The binder covered a stretch of β-sheet on a plant polygalacturonase, lying along two exposed strand edges and the hydrophobic side chains between them.

Target sequence: MSLLYDLKPNDYIMFMLHICIGSLGAGKSKDTVSGVLVNGAKLSGTTNGVRIKTWQGGSGYASNIRFQNIEMSNVTYPIIVDKSYCDQDKPCKEQSSAVQVKNVVYQNIKGTSASKVAVKFDCSKNYPCQGIILQNINLEAEASGESVEASCNNVREIQIGAVTPSCT

Starting binder, 78 residues: MKEEDSVNATFNAQKDGKEYEVDIDINISKDEDGKVTIKEKIESNSDDDELDIEDIGAEIKKYDDGEVEISFFGFSDN

Modelled complex:
Amino acid sequence: MSLLYDLKPNDYIMFMLHICIGSLGAGKSKDTVSGVLVNGAKLSGTTNGVRIKTWQGGSGYASNIRFQNIEMSNVTYPIIVDKSYCDQDKPCKEQSSAVQVKNVVYQNIKGTSASKVAVKFDCSKNYPCQGIILQNINLEAEASGESVEASCNNVREIQIGAVTPSCT
Amino acid sequence: MKEEDSVNATFNAQKDGKEYEVDIDINISKDEDGKVTIKEKIESNSDDDELDIEDIGAEIKKYDDGEVEISFFGFSDN
Repeated sequence: MSLLYDLKPNDYIMFMLHICIGSLGAGKSKDTVSGVLVNGAKLSGTTNGVRIKTWQGGSGYASNIRFQNIEMSNVTYPIIVDKSYCDQDKPCKEQSSAVQVKNVVYQNIKGTSASKVAVKFDCSKNYPCQGIILQNINLEAEASGESVEASCNNVREIQIGAVTPSCT
Repeated sequence: MKEEDSVNATFNAQKDGKEYEVDIDINISKDEDGKVTIKEKIESNSDDDELDIEDIGAEIKKYDDGEVEISFFGFSDN
């Protein structure tokens, strides 16, 4: 039996917390979110860190959004935009409308990813994500000796300063 | 020993045609029994109007596995 002083408190926060913009456009609705600034969050142990989620076939926009000064620990998808969401009972069908994702800034984000894909932009081909800025991003693998990558599809992004992993 | 985490966000919200600058602080704590408590404080640039989480187009969800989601879903024009 260990002595009580051998059971040091864990200094890490053990909460499973993530932040989501959305979901937007479910049931072909017109939904708008604009002017969101998230500053100083600490996220740990979740599937998603900061997420923008839109449904195919919706309309409206998610715009002028800033995530800054965020630390992540053991998060599967630290930065994720998913615009391909549709009814799970059927294959996704290309739609004549989509929620626009534009003018989103990710600044000063650091920590560890539990998966190989630390940055994932899964944007729609007909309505790509625009005005995306990644500035001073440092995301590494949670597991020692492994690496992380960015998966960047149908996105127009600018990378400023050190960005790891970067869109190629 | 209590474990705590917090999220600070600012954004613009609308209610009844009025625009508000909103600051939200969400505190998440866990007691020794593993019970998770979520407290939010919402402040705006208006002293006369009370805003709750629904007024600012946001939601806090707690899932069965203990995950907490803070969602900003905005406003529908329909």

The binder's first strand paired with the target around Leu37 and Asn39, and its fifth strand ran along target Met16 to Gly22. No experiment stands behind these structures or binding outcomes; all are predictions.

The first mutant changed Asp5 to Gln and Thr10 to Ile in the first strand. Asp5 had rested against target Phe15 and Lys42, while Thr10 made a backbone hydrogen bond with target Leu37. The variant was predicted to bind about as well as the starting design, which remained the running best. Gln5 added a hydrogen bond to the Lys42 backbone and Ile10 leaned on Leu37, but the extra contacts brought no clear benefit.

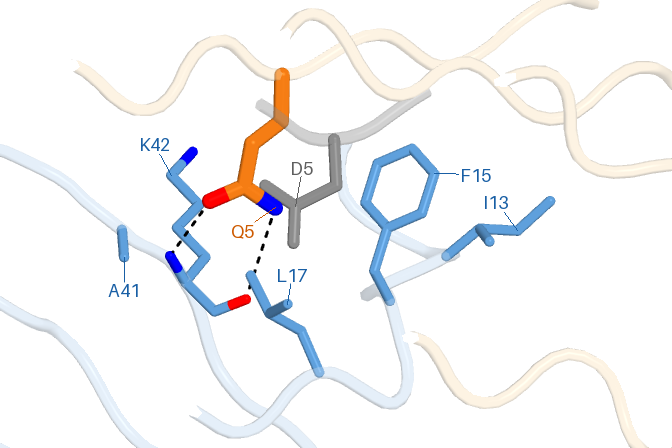
Asp5 to Gln near target Phe15 and Lys42, with the old side chain gray, the new one orange and target residues blue. Here and below, any dashes link polar atoms that lie close in one sampled model; only those that persist from model to model count as bonds in the text.

Ser6 to Thr altered a residue that only grazed target Gly40 and Ala41. The modelled complex was about as tight as the running best. Threonine made the same glancing contact, its extra methyl apparently finding little to grip.

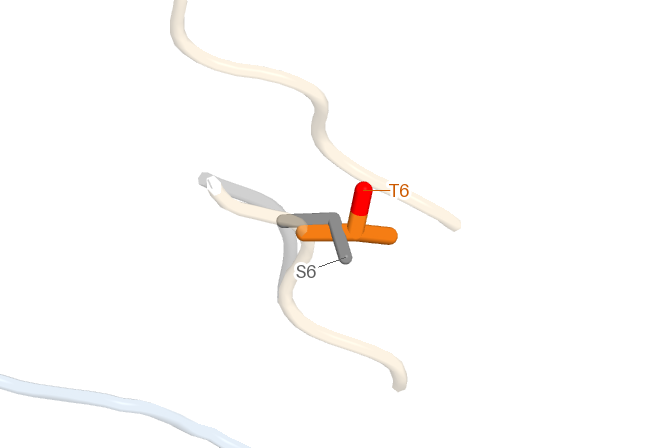
Ser6 to Thr, with no target residue close enough to be drawn.

Phe73 to Tyr and Phe75 to Trp fell in the loop after the fifth strand. Phe73 had brushed the target around Gly22 and Val33, and Phe75 shared a backbone hydrogen bond with target Thr32. The computed effect was negligible. Tyr73 stayed peripheral and Trp75 kept the backbone bond, so the larger rings seemed to add little, although binder Phe72 now touched target Val36.

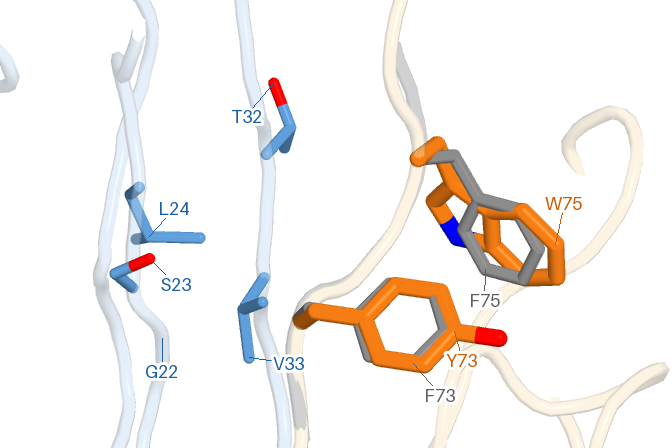
Phe73 to Tyr and Phe75 to Trp beside target Gly22, Leu24, Thr32 and Val33.

Lys30 to Glu reversed a charge in the binder's second strand, where the lysine had lain against target Phe15. This mutant was predicted to be neither stronger nor weaker. Glu30 had no lasting target contact, suggesting that the lysine's was dispensable.

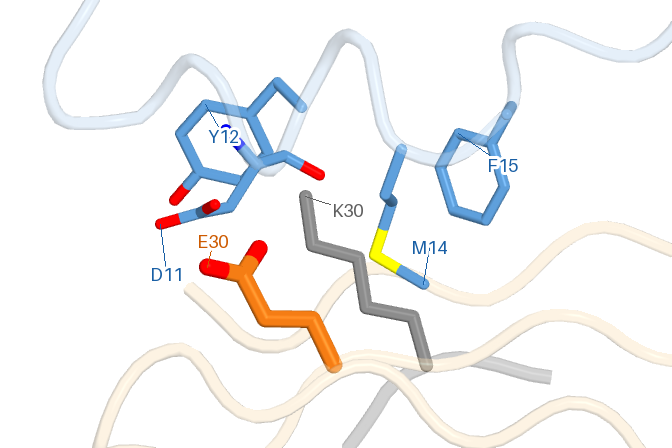
Binder Lys30 to Glu near target Met14 and Phe15.

Ile70 to Leu came together with Phe73 to Tyr. Ile70 had touched target Leu17 and formed backbone bonds with His18 and Cys20, while Phe73 sat at the fringe. The complex was expected to hold about as tightly as the running best. Leu70 kept the strand pairing but lost Leu17, and Tyr73 remained marginal. Nearby, binder Ser71 bonded to the target Gly22 backbone and Phe72 reached target Val36, perhaps offsetting the loss.

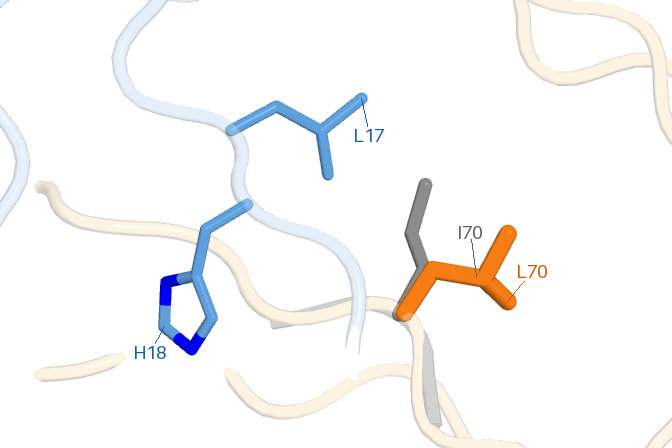
Ile70 to Leu beside target Leu17 and His18.

The next mutant combined Val7 to Ile with Glu67 to Phe. Val7 had sat against target Ile19, and Glu67 had contacted target Met16, His18 and Thr46, with a hydrogen bond to His18. The predicted effect was detrimental. The binder could not be placed reliably, so there were no new contacts to read. Added bulk at either site might have disturbed the paired strands.

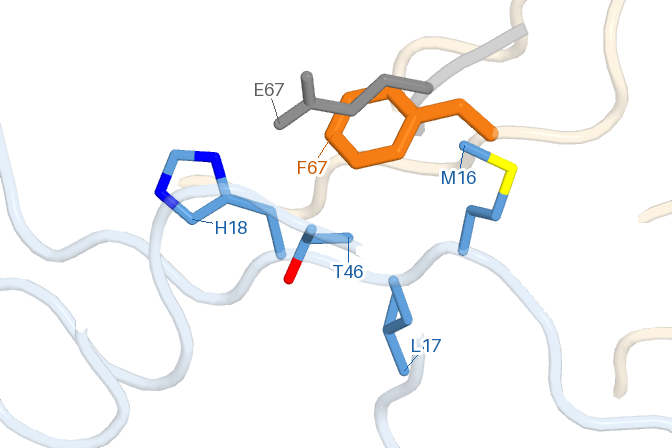
Glu67 to Phe near target Met16, His18 and Thr46.

Glu67 to Ser then changed that same His18 partner on its own. The variant was predicted to match the running best, give or take. Ser67 touched only target Met16, so the glutamate's hydrogen bond appeared optional, and its loss alone probably did not explain the previous result.

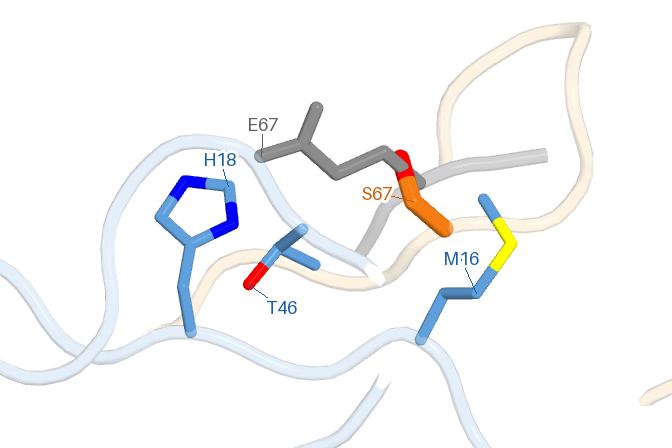
Glu67 to Ser near target Met16, His18 and Thr46.

Ser29 to Trp was paired with Ile70 to Lys. Ser29 had scarcely reached target Phe15, whereas Ile70 lay against target Leu17 in the middle of the strand pairing. The modelled complex was less tight than the running best, and its arrangement was uncertain. A charge beside the hydrophobic Leu17 could have been costly, but the bulky tryptophan could also have been responsible.

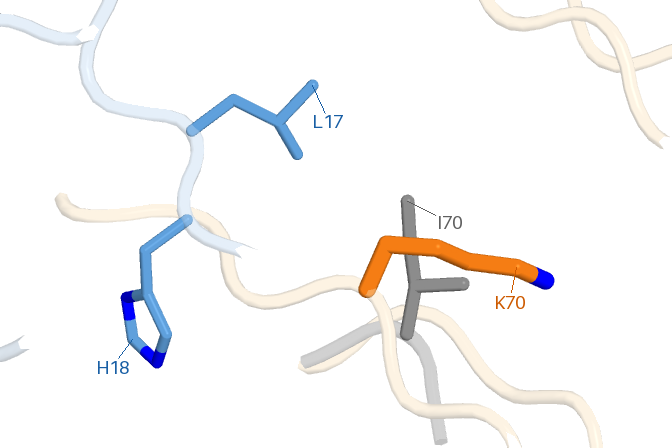
Ile70 to Lys beside target Leu17 and His18.

Phe75 to His revisited the loop residue whose backbone bonded to target Thr32. The computed effect was beneficial, and this mutant became the running best. His75 kept that bond and also settled against Thr32, although binder Asp77 lost its salt bridge to target Lys30. A smaller, polar ring may have suited the threonine better than Phe or Trp did.

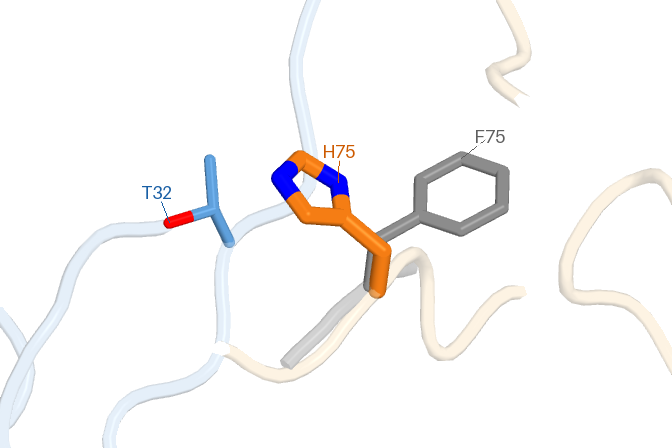
Phe75 to His beside target Thr32.

On that background came Ile28 to Val and Lys39 to Glu. Ile28, in the second strand, had touched target Phe15 and Leu17, while Lys39, in the third, had no persistent target contact. The variant was predicted to be a much stronger binder and became the running best. Val28 retained only Leu17, Glu39 stayed clear of the target, and binder Ile70 lost its Leu17 contact. Binder Asp5, however, gained contacts with target Leu17 and Leu43 and a hydrogen bond to the Ser44 backbone. The smaller valine may have let the first strand settle closer, though the charge reversal could have mattered too.

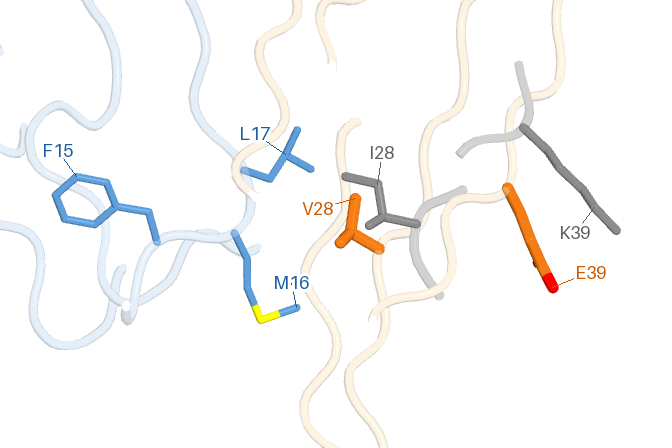
Ile28 to Val and Lys39 to Glu, with target Phe15, Met16 and Leu17.

Asp5 to Tyr was combined with Asp33 to Glu. Asp5 now nestled among target Leu17, Lys42, Leu43 and Ser44, hydrogen bonding to Leu17 and Ser44, while Asp33 sat in a loop with no steady target contact. The complex was expected to be far weaker than the running best, and no dependable binding geometry emerged. A large ring in place of the compact, well-connected Asp5 seemed the likelier cause, though it was not tested alone.

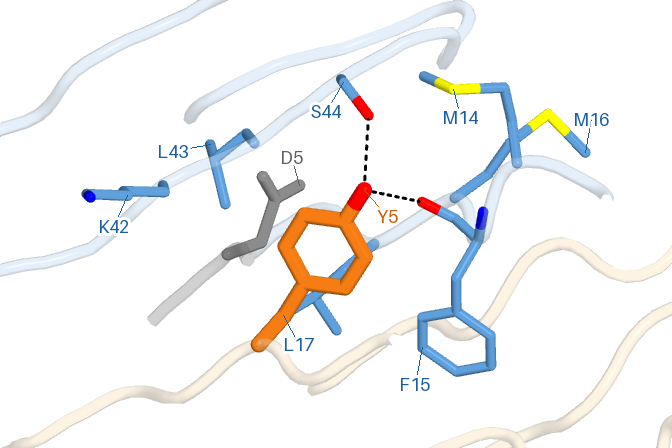
Asp5 to Tyr among target Leu17, Lys42, Leu43 and Ser44.

Phe72 to Met changed a fifth-strand residue that lay on target Ile21 and Val36 and made backbone bonds with Cys20 and Gly22. The predicted effect was strongly detrimental. Met72 kept those contacts and binder Val7 gained target Ala41, but Ala9 lost target Val38 and Asn12 lost its backbone bond with target Gly35. The rigid ring may have braced the neighboring first strand in a way that flexible methionine could not.

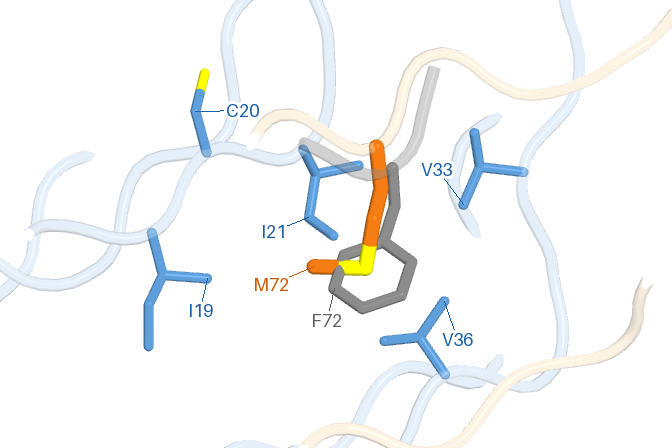
Phe72 to Met near target Ile19, Ile21 and Val36.

Phe73 to Ala and Gly74 to Asn altered two loop residues that had only skimmed the target around Thr32 and Val33. This mutant was predicted to be a much weaker binder. Ala73 touched target Gly22, Asn74 stayed marginal, and a few contacts appeared around target Met14 and Thr47. Hydrogen bonds were lost from binder Asn12, Glu67 and Ser71 to target Gly35, His18 and Gly22, respectively. Removing either the ring or the flexible glycine may have reshaped the loop and shifted the binder.

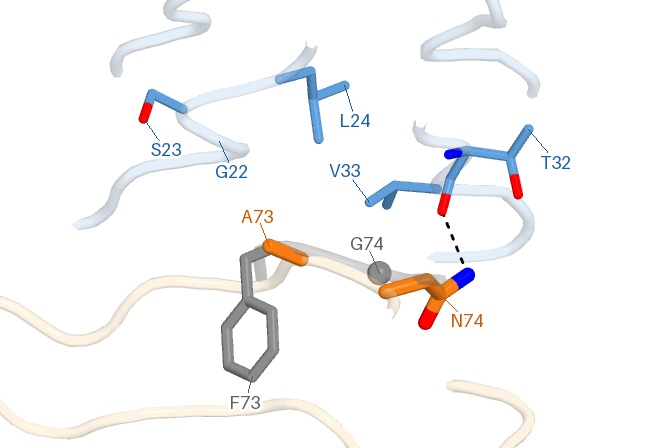
Phe73 to Ala and Gly74 to Asn near target Gly22, Thr32 and Val33.

Ser6 to Tyr arrived with Ile70 to Leu. In the running best, Ser6 made a backbone bond with target Lys42, and Ile70 touched target Ile19 while pairing with His18 and Cys20. The modelled complex was tighter, making this the new running best. Tyr6 kept its backbone bond and spread across target Gly40, Ala41 and Lys42, while Leu70 retained only the strand pairing. Binder Val7 gained target Ala41, though Ile26 lost target Leu17 and Asn8 lost a bond to target Gly40. The ring plausibly covered surface that Ser and Thr could not, but neither substitution was isolated.

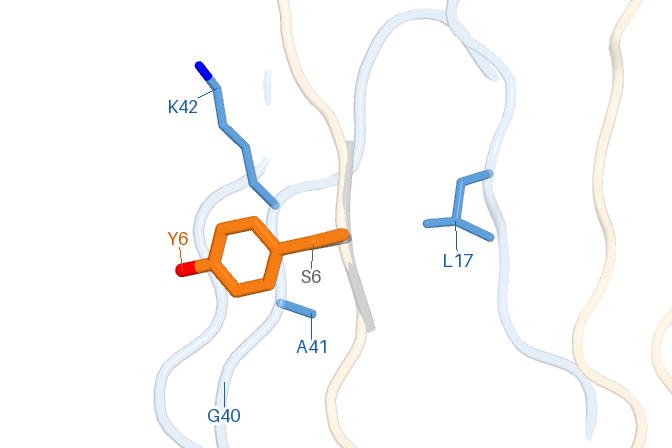
Ser6 to Tyr beside target Gly40, Ala41 and Lys42.

Val68 to Tyr and Phe72 to Trp enlarged two fifth-strand residues. Val68 had touched target Leu17, and Phe72 had covered target Ile21 and Val36. The computed effect was detrimental. Both kept their backbone bonds, but Tyr68 lost Leu17, while Trp72 also reached target Val33. Despite some gains elsewhere, binder Val7, Ser71 and Asp77 each lost a target contact, suggesting that one or both rings fitted poorly.

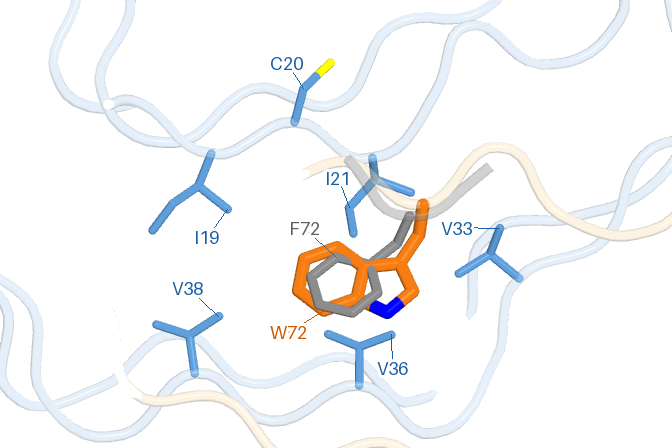
Phe72 to Trp near target Ile21, Val33 and Val36.

Glu69 to Asn was paired with Phe72 to Leu. Glu69 had hydrogen bonded to target His18 and touched Cys20, with Phe72 again on target Ile21 and Val36. The variant was predicted to bind far more weakly than the running best. Asn69 kept His18 but lost Cys20. Leu72 retained its contacts, yet binder Ala9 lost target Val38 and Ser71 lost its bond to target Gly22. The Ala9 loss echoed the methionine mutant and hinted again at the missing ring, although Asn69 may have contributed.

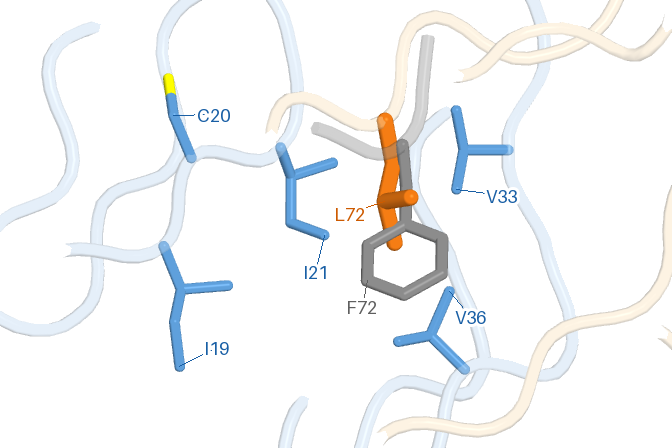
Phe72 to Leu near target Ile19, Ile21 and Val36.

The best design overall carried Ser6 to Tyr, Ile28 to Val, Lys39 to Glu, Ile70 to Leu and Phe75 to His. It was predicted to bind far better than the start, with a confidently modelled interface.

Final sequence: MKEEDYVNATFNAQKDGKEYEVDIDINVSKDEDGKVTIEEKIESNSDDDELDIEDIGAEIKKYDDGEVELSFFGHSDN

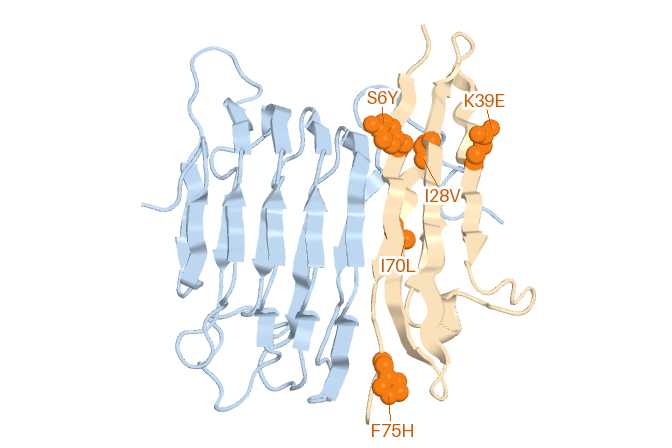
The whole final complex, with the target pale blue, the binder pale orange and the side chains that differ from the start as orange spheres.

The predictions favored a binder that paired with both target edges, using residues 6 to 12 along target Gly35 to Lys42 and residues 68 to 72 along target Met16 to Gly22. Between those edges, they favored modest hydrophobic side chains at binder positions 7, 68 and 70, and above all Phe72 over target Ile21 and Val36. Around that core, the preferred residues were a compact, polar Asp5 by target Ser44, Tyr6 across target Gly40 to Lys42, and His75 against target Thr32. Val28 and Glu39 were favored as a pair, while the Lys30 and Glu67 side chains of the binder appeared dispensable.

The clearest thing to avoid was replacing Phe72, since every mutant that did so was predicted to bind more weakly. Paired substitutions also cast suspicion on large rings at binder positions 5, 29, 67 and 68, a charge at 70, and the loss of Phe73 and Gly74 together.